A leucine on one of the target's strands meets the binder in two ways: its backbone hydrogen-bonds to a binder strand, and it also packs against a binder helix. The target is the Fe2OG dioxygenase domain of zebrafish 2-oxoglutarate and iron-dependent oxygenase domain-containing protein 2.

Target sequence: DSHKAFVVKYDMHEDLNLSYHYDNSEVTLNVSLGKDFTEGNLFFGDMRQVPLSETECVEVEHRVTEGLLHRGQHMHGALSISSGTRWNLIIWMRA

Starting minibinder, 74 residues: GPAFALAFDAARGTLRVYQVDPDGTVRRDDPIVPDLAALAAGDGDPLARLRDAFLASLERDGDVVKRLRREDAQ

Here is the predicted structure of the unmutated complex.
Amino acid sequence: DSHKAFVVKYDMHEDLNLSYHYDNSEVTLNVSLGKDFTEGNLFFGDMRQVPLSETECVEVEHRVTEGLLHRGQHMHGALSISSGTRWNLIIWMRA
Amino acid sequence: GPAFALAFDAARGTLRVYQVDPDGTVRRDDPIVPDLAALAAGDGDPLARLRDAFLASLERDGDVVKRLRREDAQ
Repeated sequence: DSHKAFVVKYDMHEDLNLSYHYDNSEVTLNVSLGKDFTEGNLFFGDMRQVPLSETECVEVEHRVTEGLLHRGQHMHGALSISSGTRWNLIIWMRA
Repeated sequence: GPAFALAFDAARGTLRVYQVDPDGTVRRDDPIVPDLAALAAGDGDPLARLRDAFLASLERDGDVVKRLRREDAQ
């Protein structure tokens, strides 16, 4: 088994958001480390092979300490934060 | 920016995340404990078990995003 863990930072003076993409994993665990930020809901579309023109994305709130599990090929992103700094722990789980 | 240290407690099946200050000091008194369902107690790699359990659940539930949190955390 092969796992990779890393932290993503969003900051008002650096990157605010993350564009629609997929992960290089079978399953991703995304943990909200928080803590002092506003807005920034994640959004999820469809699996990688589904064209964006056929996709309706939904916003997903991600409360501090909460983990989200999704398939790596599930397209997603992060909307812009409006203030503060946000960290997320990402764990890519692969066999 | 800050670094993070991860500690898996196999006995409890929990993950703890600690912020590490730039000088290397771990903030041991202020852990972030994700609201994950306890990673199943058991032998072997708890992340692999979590991955496999999630993938198995998709046969029942379809391709969805699943939240891991305590029920009363809402």

Every structure and binding outcome here is computed rather than measured. Each candidate carries substitutions in the template, the best binder so far, which is initially the starting design.

In the Leu68 to Ile variant, predicted binding is about as strong as in the template. Both isomers pack against target Gly67 and Leu69 and keep the backbone hydrogen bond to Gly67, so moving the branch point seems to matter little. The template keeps leucine.

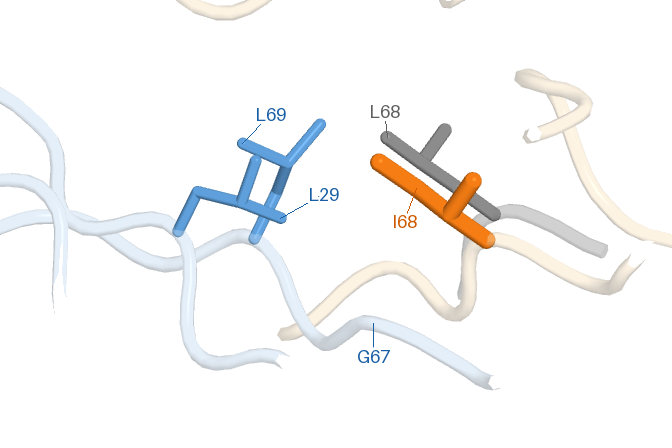
Leu68 to Ile, with the old side chain gray, the new one orange, and target Leu29, Gly67 and Leu69 blue. Each close-up shows one of several predicted models, with close polar atoms joined by dashes; the discussion ignores those that don't recur across predictions.

Given Leu47 to Ala and Asp63 to Pro, the candidate is expected to fall short of the template in binding. It cannot be placed reliably. Alanine probably cannot reach target His3, Ile91 and Met93 as leucine does, and proline cannot replace the salt bridge to target Arg71.

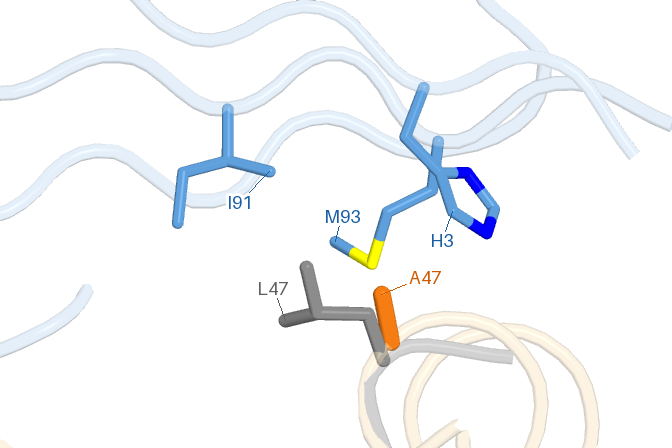
Leu47 to Ala, with target His3, Ile91 and Met93.

Val17 to Phe with Arg51 to Val is expected to lower affinity sharply. No dependable pose emerges. The ring may crowd target Leu33, which Val17 contacts, while removing arginine forfeits salt bridges to target Asp1 and Glu26. The two effects cannot be separated.

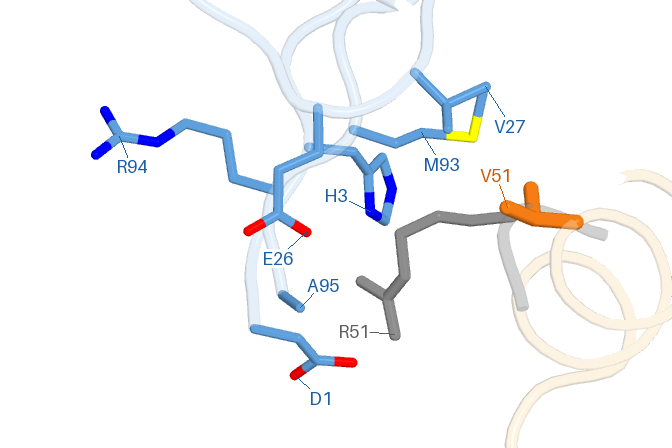
Arg51 to Val, with target Asp1, Glu26, Val27 and Met93.

The binder with Val17 to Met and Val33 to Asn should bind less avidly than the template, according to the model. Its placement is uncertain. Binder Val33 only grazes target Thr65, but both valines lie in strands, which favor branched side chains, so the fold may suffer.

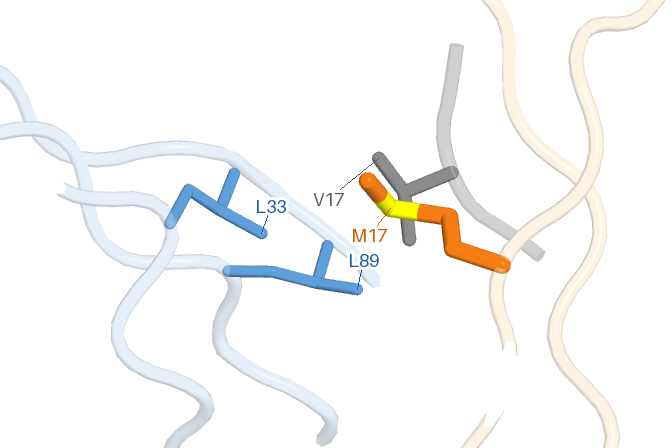
Val17 to Met, with target Leu33 and Leu89.

With Leu47 to Met and Val64 to Pro, predicted binding comes out stronger than for the template. Methionine, in the second helix, retains target His3 and Ile91, while binder Leu50 picks up target Met93. The loop proline rests against target His74, where valine only brushed the surface, and may stiffen the approach to the fourth strand. Binder Asp63 loses its salt bridge, which is apparently dispensable. Both substitutions enter the template.

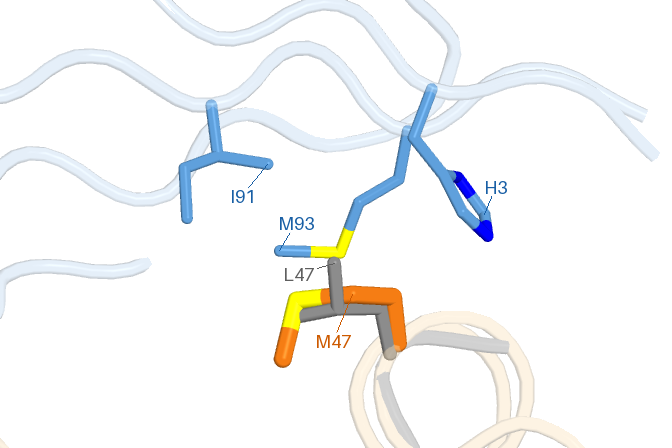
Leu47 to Met, with target His3, Ile91 and Met93.

In the Leu6 to Ile and Leu55 to Phe variant, modelled binding is far weaker than in the template, with no trustworthy pose. Leu6, in the first strand, lies against target Leu89, and helical Leu55 against target Val27 and Arg71. Either site may resist a change of shape.

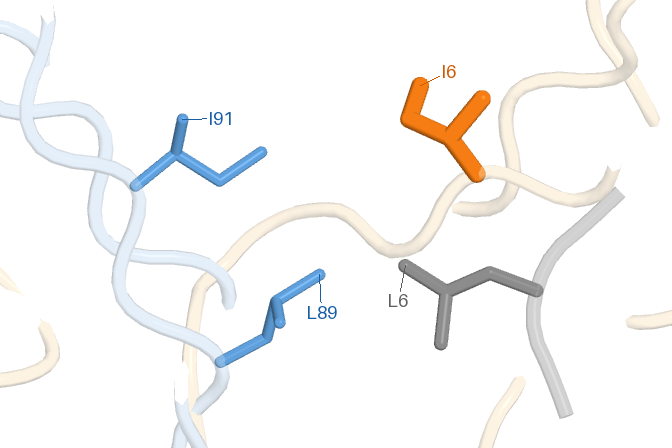
Leu6 to Ile, laid onto the earlier design's pose, with target Leu89 and Ile91.

Given Pro64 to Thr and Val65 to Phe, the candidate is expected to trail the template in binding. Threonine only skims target His74. Phenylalanine keeps target Leu68 but exchanges target Phe44 for Val60 and His70. The second helix also loses some packing, suggesting that the altered loop disturbs its seating.

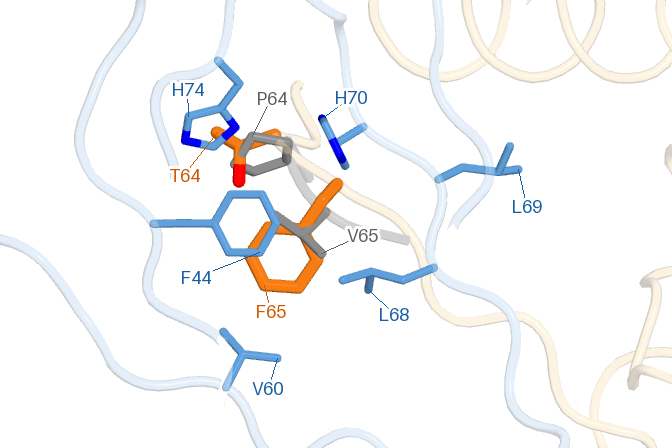
Val65 to Phe and Pro64 to Thr, with target Phe44, Val60, Leu68, His70 and His74.

Arg67 to Phe is expected to lower affinity greatly. This fourth-strand arginine forms a salt bridge with target Glu66, hydrogen-bonds to the backbone of target Glu61 and lies against target Leu68. The new pose is unresolved, but phenylalanine can make neither polar interaction, which likely explains the loss.

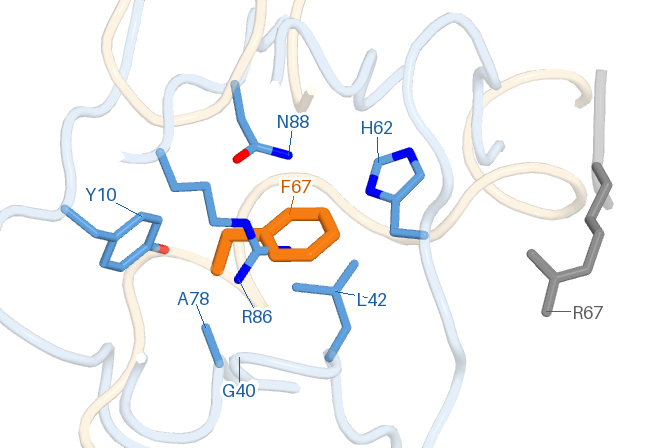
Arg67 to Phe, laid onto the earlier design's pose, with target Tyr10, Leu42 and His62.

The binder with Phe54 to Leu is predicted to bind far less avidly than the template, and has no reliable placement. From the second helix, the ring spans target Val27, Leu69, His70 and Arg71. Leucine is also hydrophobic, so the ring's breadth and flatness probably matter.

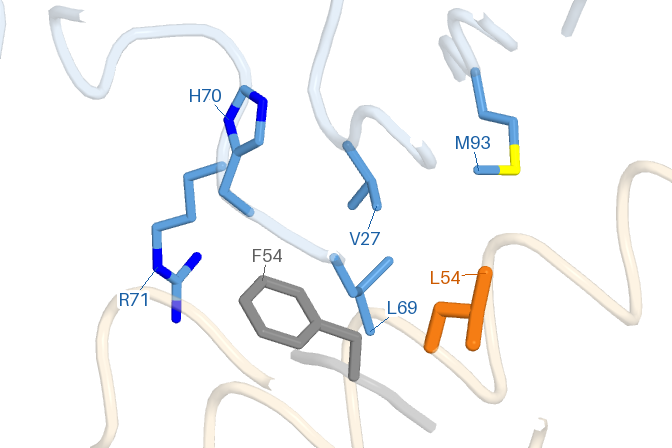
Phe54 to Leu, with target Val27, Leu69, His70 and Arg71.

With Val17 to Ser, computed binding comes out weaker than for the template. Valine packs against target Leu33, which the small, polar serine scarcely reaches. Lost hydrophobic contact or a less stable second strand could account for this.

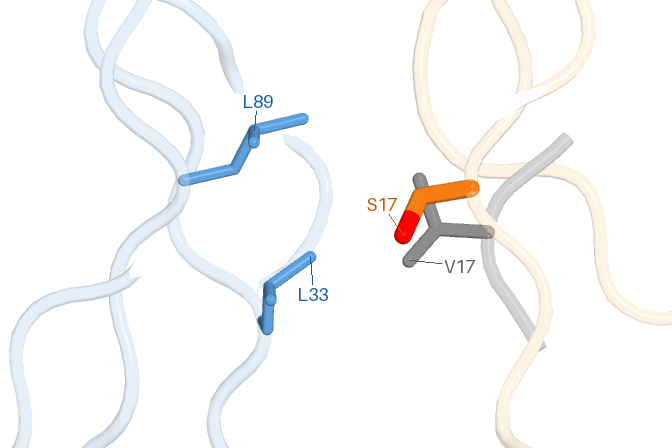
Val17 to Ser, with target Leu33 and Leu89.

In the Gly44 to Val variant, predicted binding is far stronger than in the template. Glycine makes no lasting contact, whereas valine meets target His3 and may also steady the second helix. The interface shifts: binder Leu39 gains target Ile91, Met47 gains target Met93, and Phe4 leaves target Val7 and Leu33 for Leu69. Val44 joins the template.

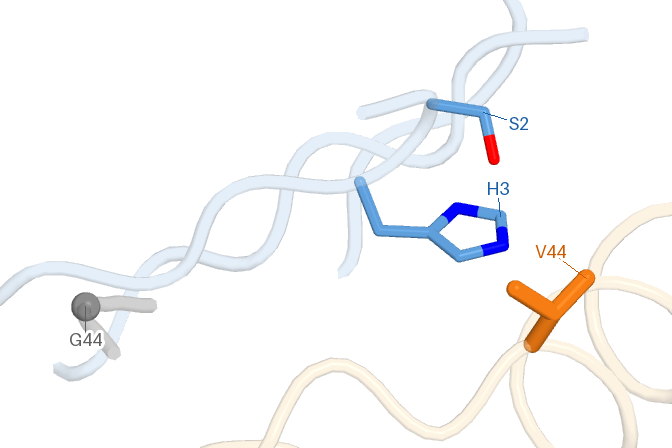
Gly44 to Val, with the old binder laid onto the new pose, beside target Ser2 and His3.

Given Val44 to Thr, the candidate is expected to roughly equal the template in binding. Threonine has a similar shape and also packs against target His3, suggesting that filling this space matters more than being strictly nonpolar. Valine stays.

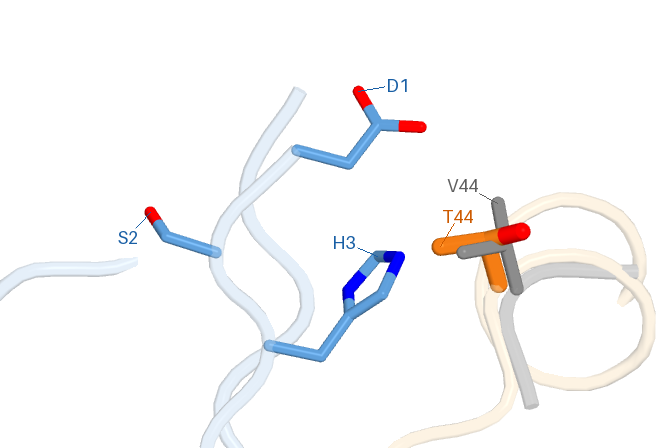
Val44 to Thr, with target Asp1, Ser2 and His3.

Met47 to Arg with Ala48 to Ser is expected to leave affinity essentially intact. Arginine preserves the packing against target His3 and Met93, plausibly through its long aliphatic stem, and binder position 48 loses only a glancing contact with target His3. Neither is carried forward.

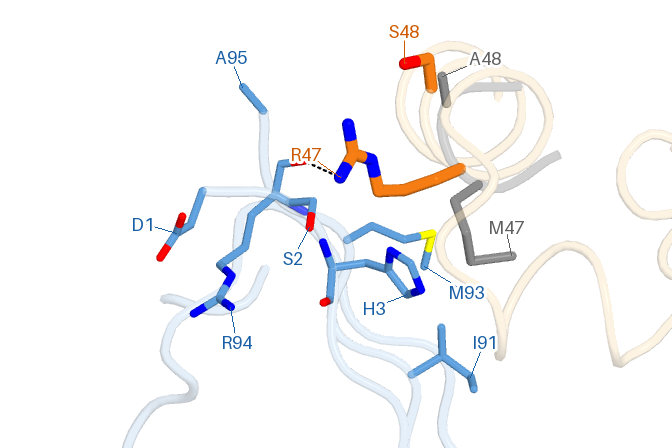
Met47 to Arg and Ala48 to Ser, with target His3, Ile91 and Met93.

The binder with Leu39 to Val and Val65 to Trp is predicted to bind much less avidly than the template. Its pose is uncertain. Valine may be too short to reach target Ile91, and tryptophan too bulky beside target Phe44 and Leu68, echoing the earlier phenylalanine at this loop position.

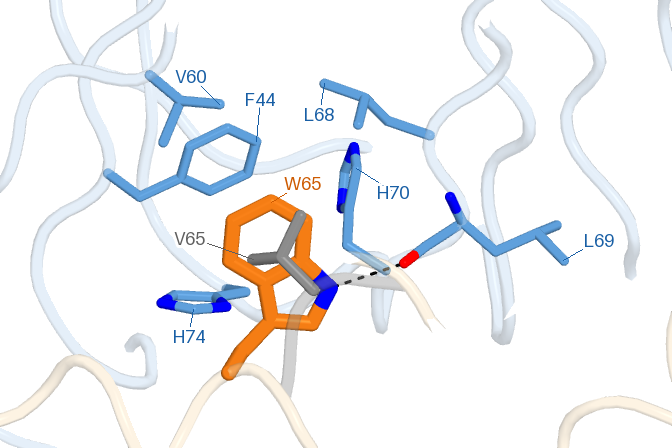
Val65 to Trp, with target Phe44, Val60 and Leu68.

With Arg51 to Ala and Leu68 to Phe, modelled binding comes out far weaker than for the template, and no clear pose forms. Alanine gives up the salt bridge to target Glu26. Phenylalanine may overfill the space by target Leu29 and Leu69, straining the backbone pairing with target Gly67.

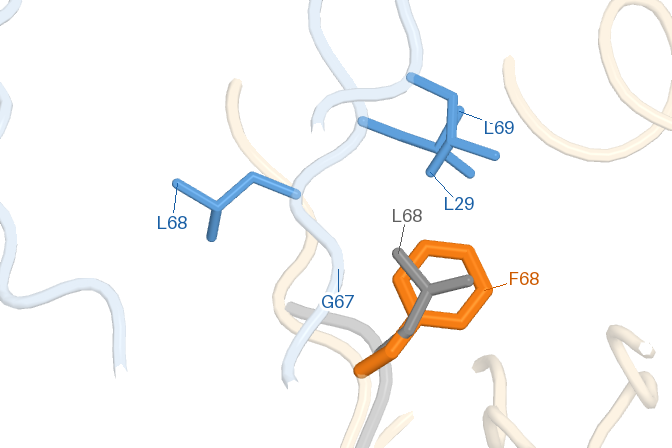
Binder Leu68 to Phe, with target Leu29, Gly67, Leu68 and Leu69.

In the Pro34 to Ile and Leu39 to Ile variant, predicted binding is stronger than in the template. In the first helix, position 39 switches from target Ile91 to Ala5. Ile34 just brushes target Ile91, where proline had no steady contact, and restores a backbone amide hydrogen that may help the third strand. Binder Leu15 also gains target Leu89. Both substitutions enter the template, their separate contributions unknown.

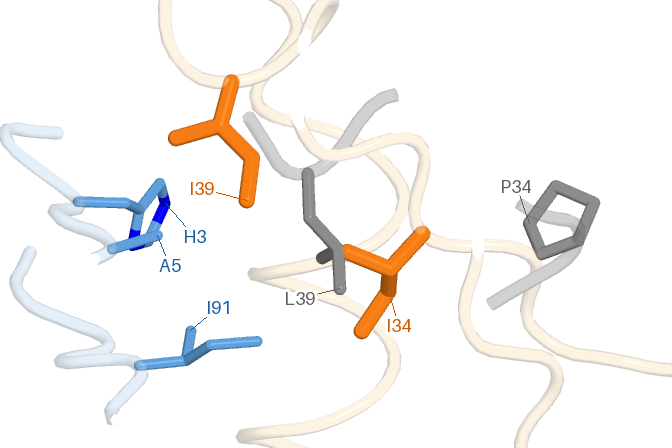
Leu39 to Ile and Pro34 to Ile, with target His3, Ala5 and Ile91.

Given Arg51 to Thr and Lys66 to Leu, the candidate is expected to bind about as well as the template. Threonine still touches target Glu26 but loses the salt bridge and the packing against target Val27 and Met93. Leucine keeps the backbone hydrogen bond to target Leu69 and adds packing there. Either this compensates or the arginine is not essential. The template is unchanged.

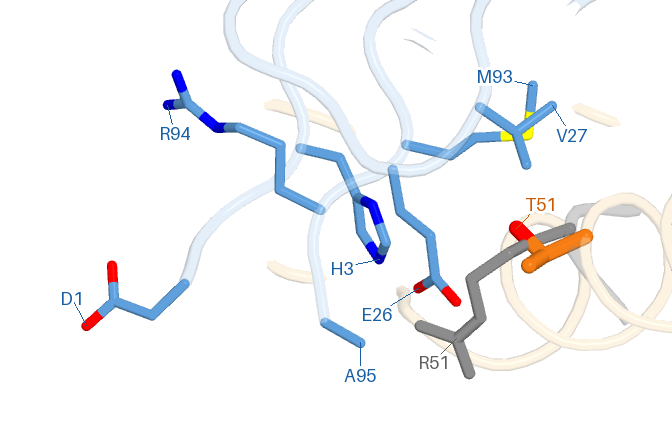
Arg51 to Thr, with target Glu26, Val27 and Met93.

Phe8 to Trp with Leu50 to Pro is expected to lower affinity steeply. Tryptophan loses the first strand's contact with target Leu33, while proline loses target Leu69 and hardly reaches target Met93. Proline may also distort the second helix, since it cannot donate a backbone hydrogen bond.

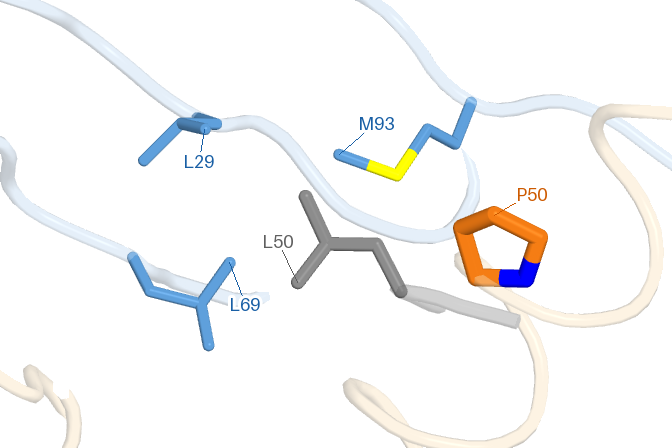
Leu50 to Pro, with target Leu29, Leu69 and Met93.

The binder with Met47 to Tyr and Leu50 to Ala should, by prediction, bind about as avidly as the template. Tyrosine covers target His3, Ile91 and Met93 as methionine does, and alanine keeps target Met93 but loses target Leu69. A small, helix-friendly residue thus seems acceptable at position 50, at least beside tyrosine. Neither substitution is kept.

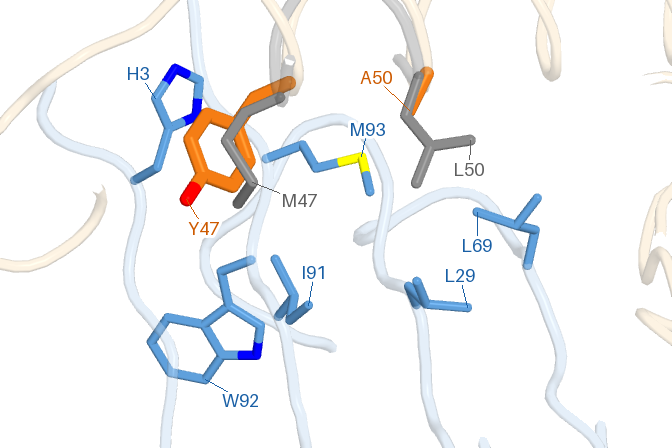
Met47 to Tyr and Leu50 to Ala, with target His3, Leu69, Ile91 and Met93.

The best design overall combines Pro34 to Ile, Leu39 to Ile, Gly44 to Val, Leu47 to Met and Val64 to Pro. It is predicted to bind far better than the starting design, with a confidently modelled interface.

Final sequence: GPAFALAFDAARGTLRVYQVDPDGTVRRDDPIVIDLAAIAAGDVDPMARLRDAFLASLERDGDPVKRLRREDAQ

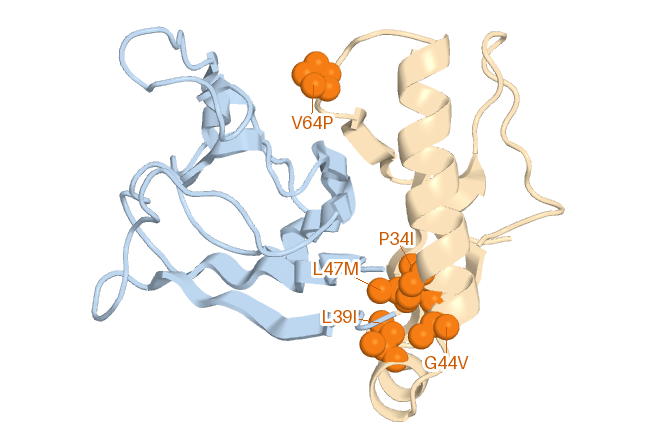
The final complex, with the target pale blue, the binder pale orange and the side chains that differ from the start as orange spheres.

The predictions favor a binder that pairs a strand with the backbone of target Gly67 and Leu69 and lays a helix across target Val27, Leu69 and Met93. Single substitutions give the clearest guidance: an aromatic ring at binder position 54, arginine at 67 for target Glu66 and the Glu61 backbone, valine or threonine at 44 against target His3, valine over serine at 17, and leucine or isoleucine at 68.

Paired substitutions more tentatively favor a long or large side chain at binder position 47, isoleucines at 34 and 39, and a compact loop with Pro64 and Val65. Positions 50 and 51 can shrink in some combinations. The predictions argue against glycine at 44, leucine at 54 and phenylalanine at 67 and, less certainly, against proline within the second helix and bulkier residues at 17, 65 or 68.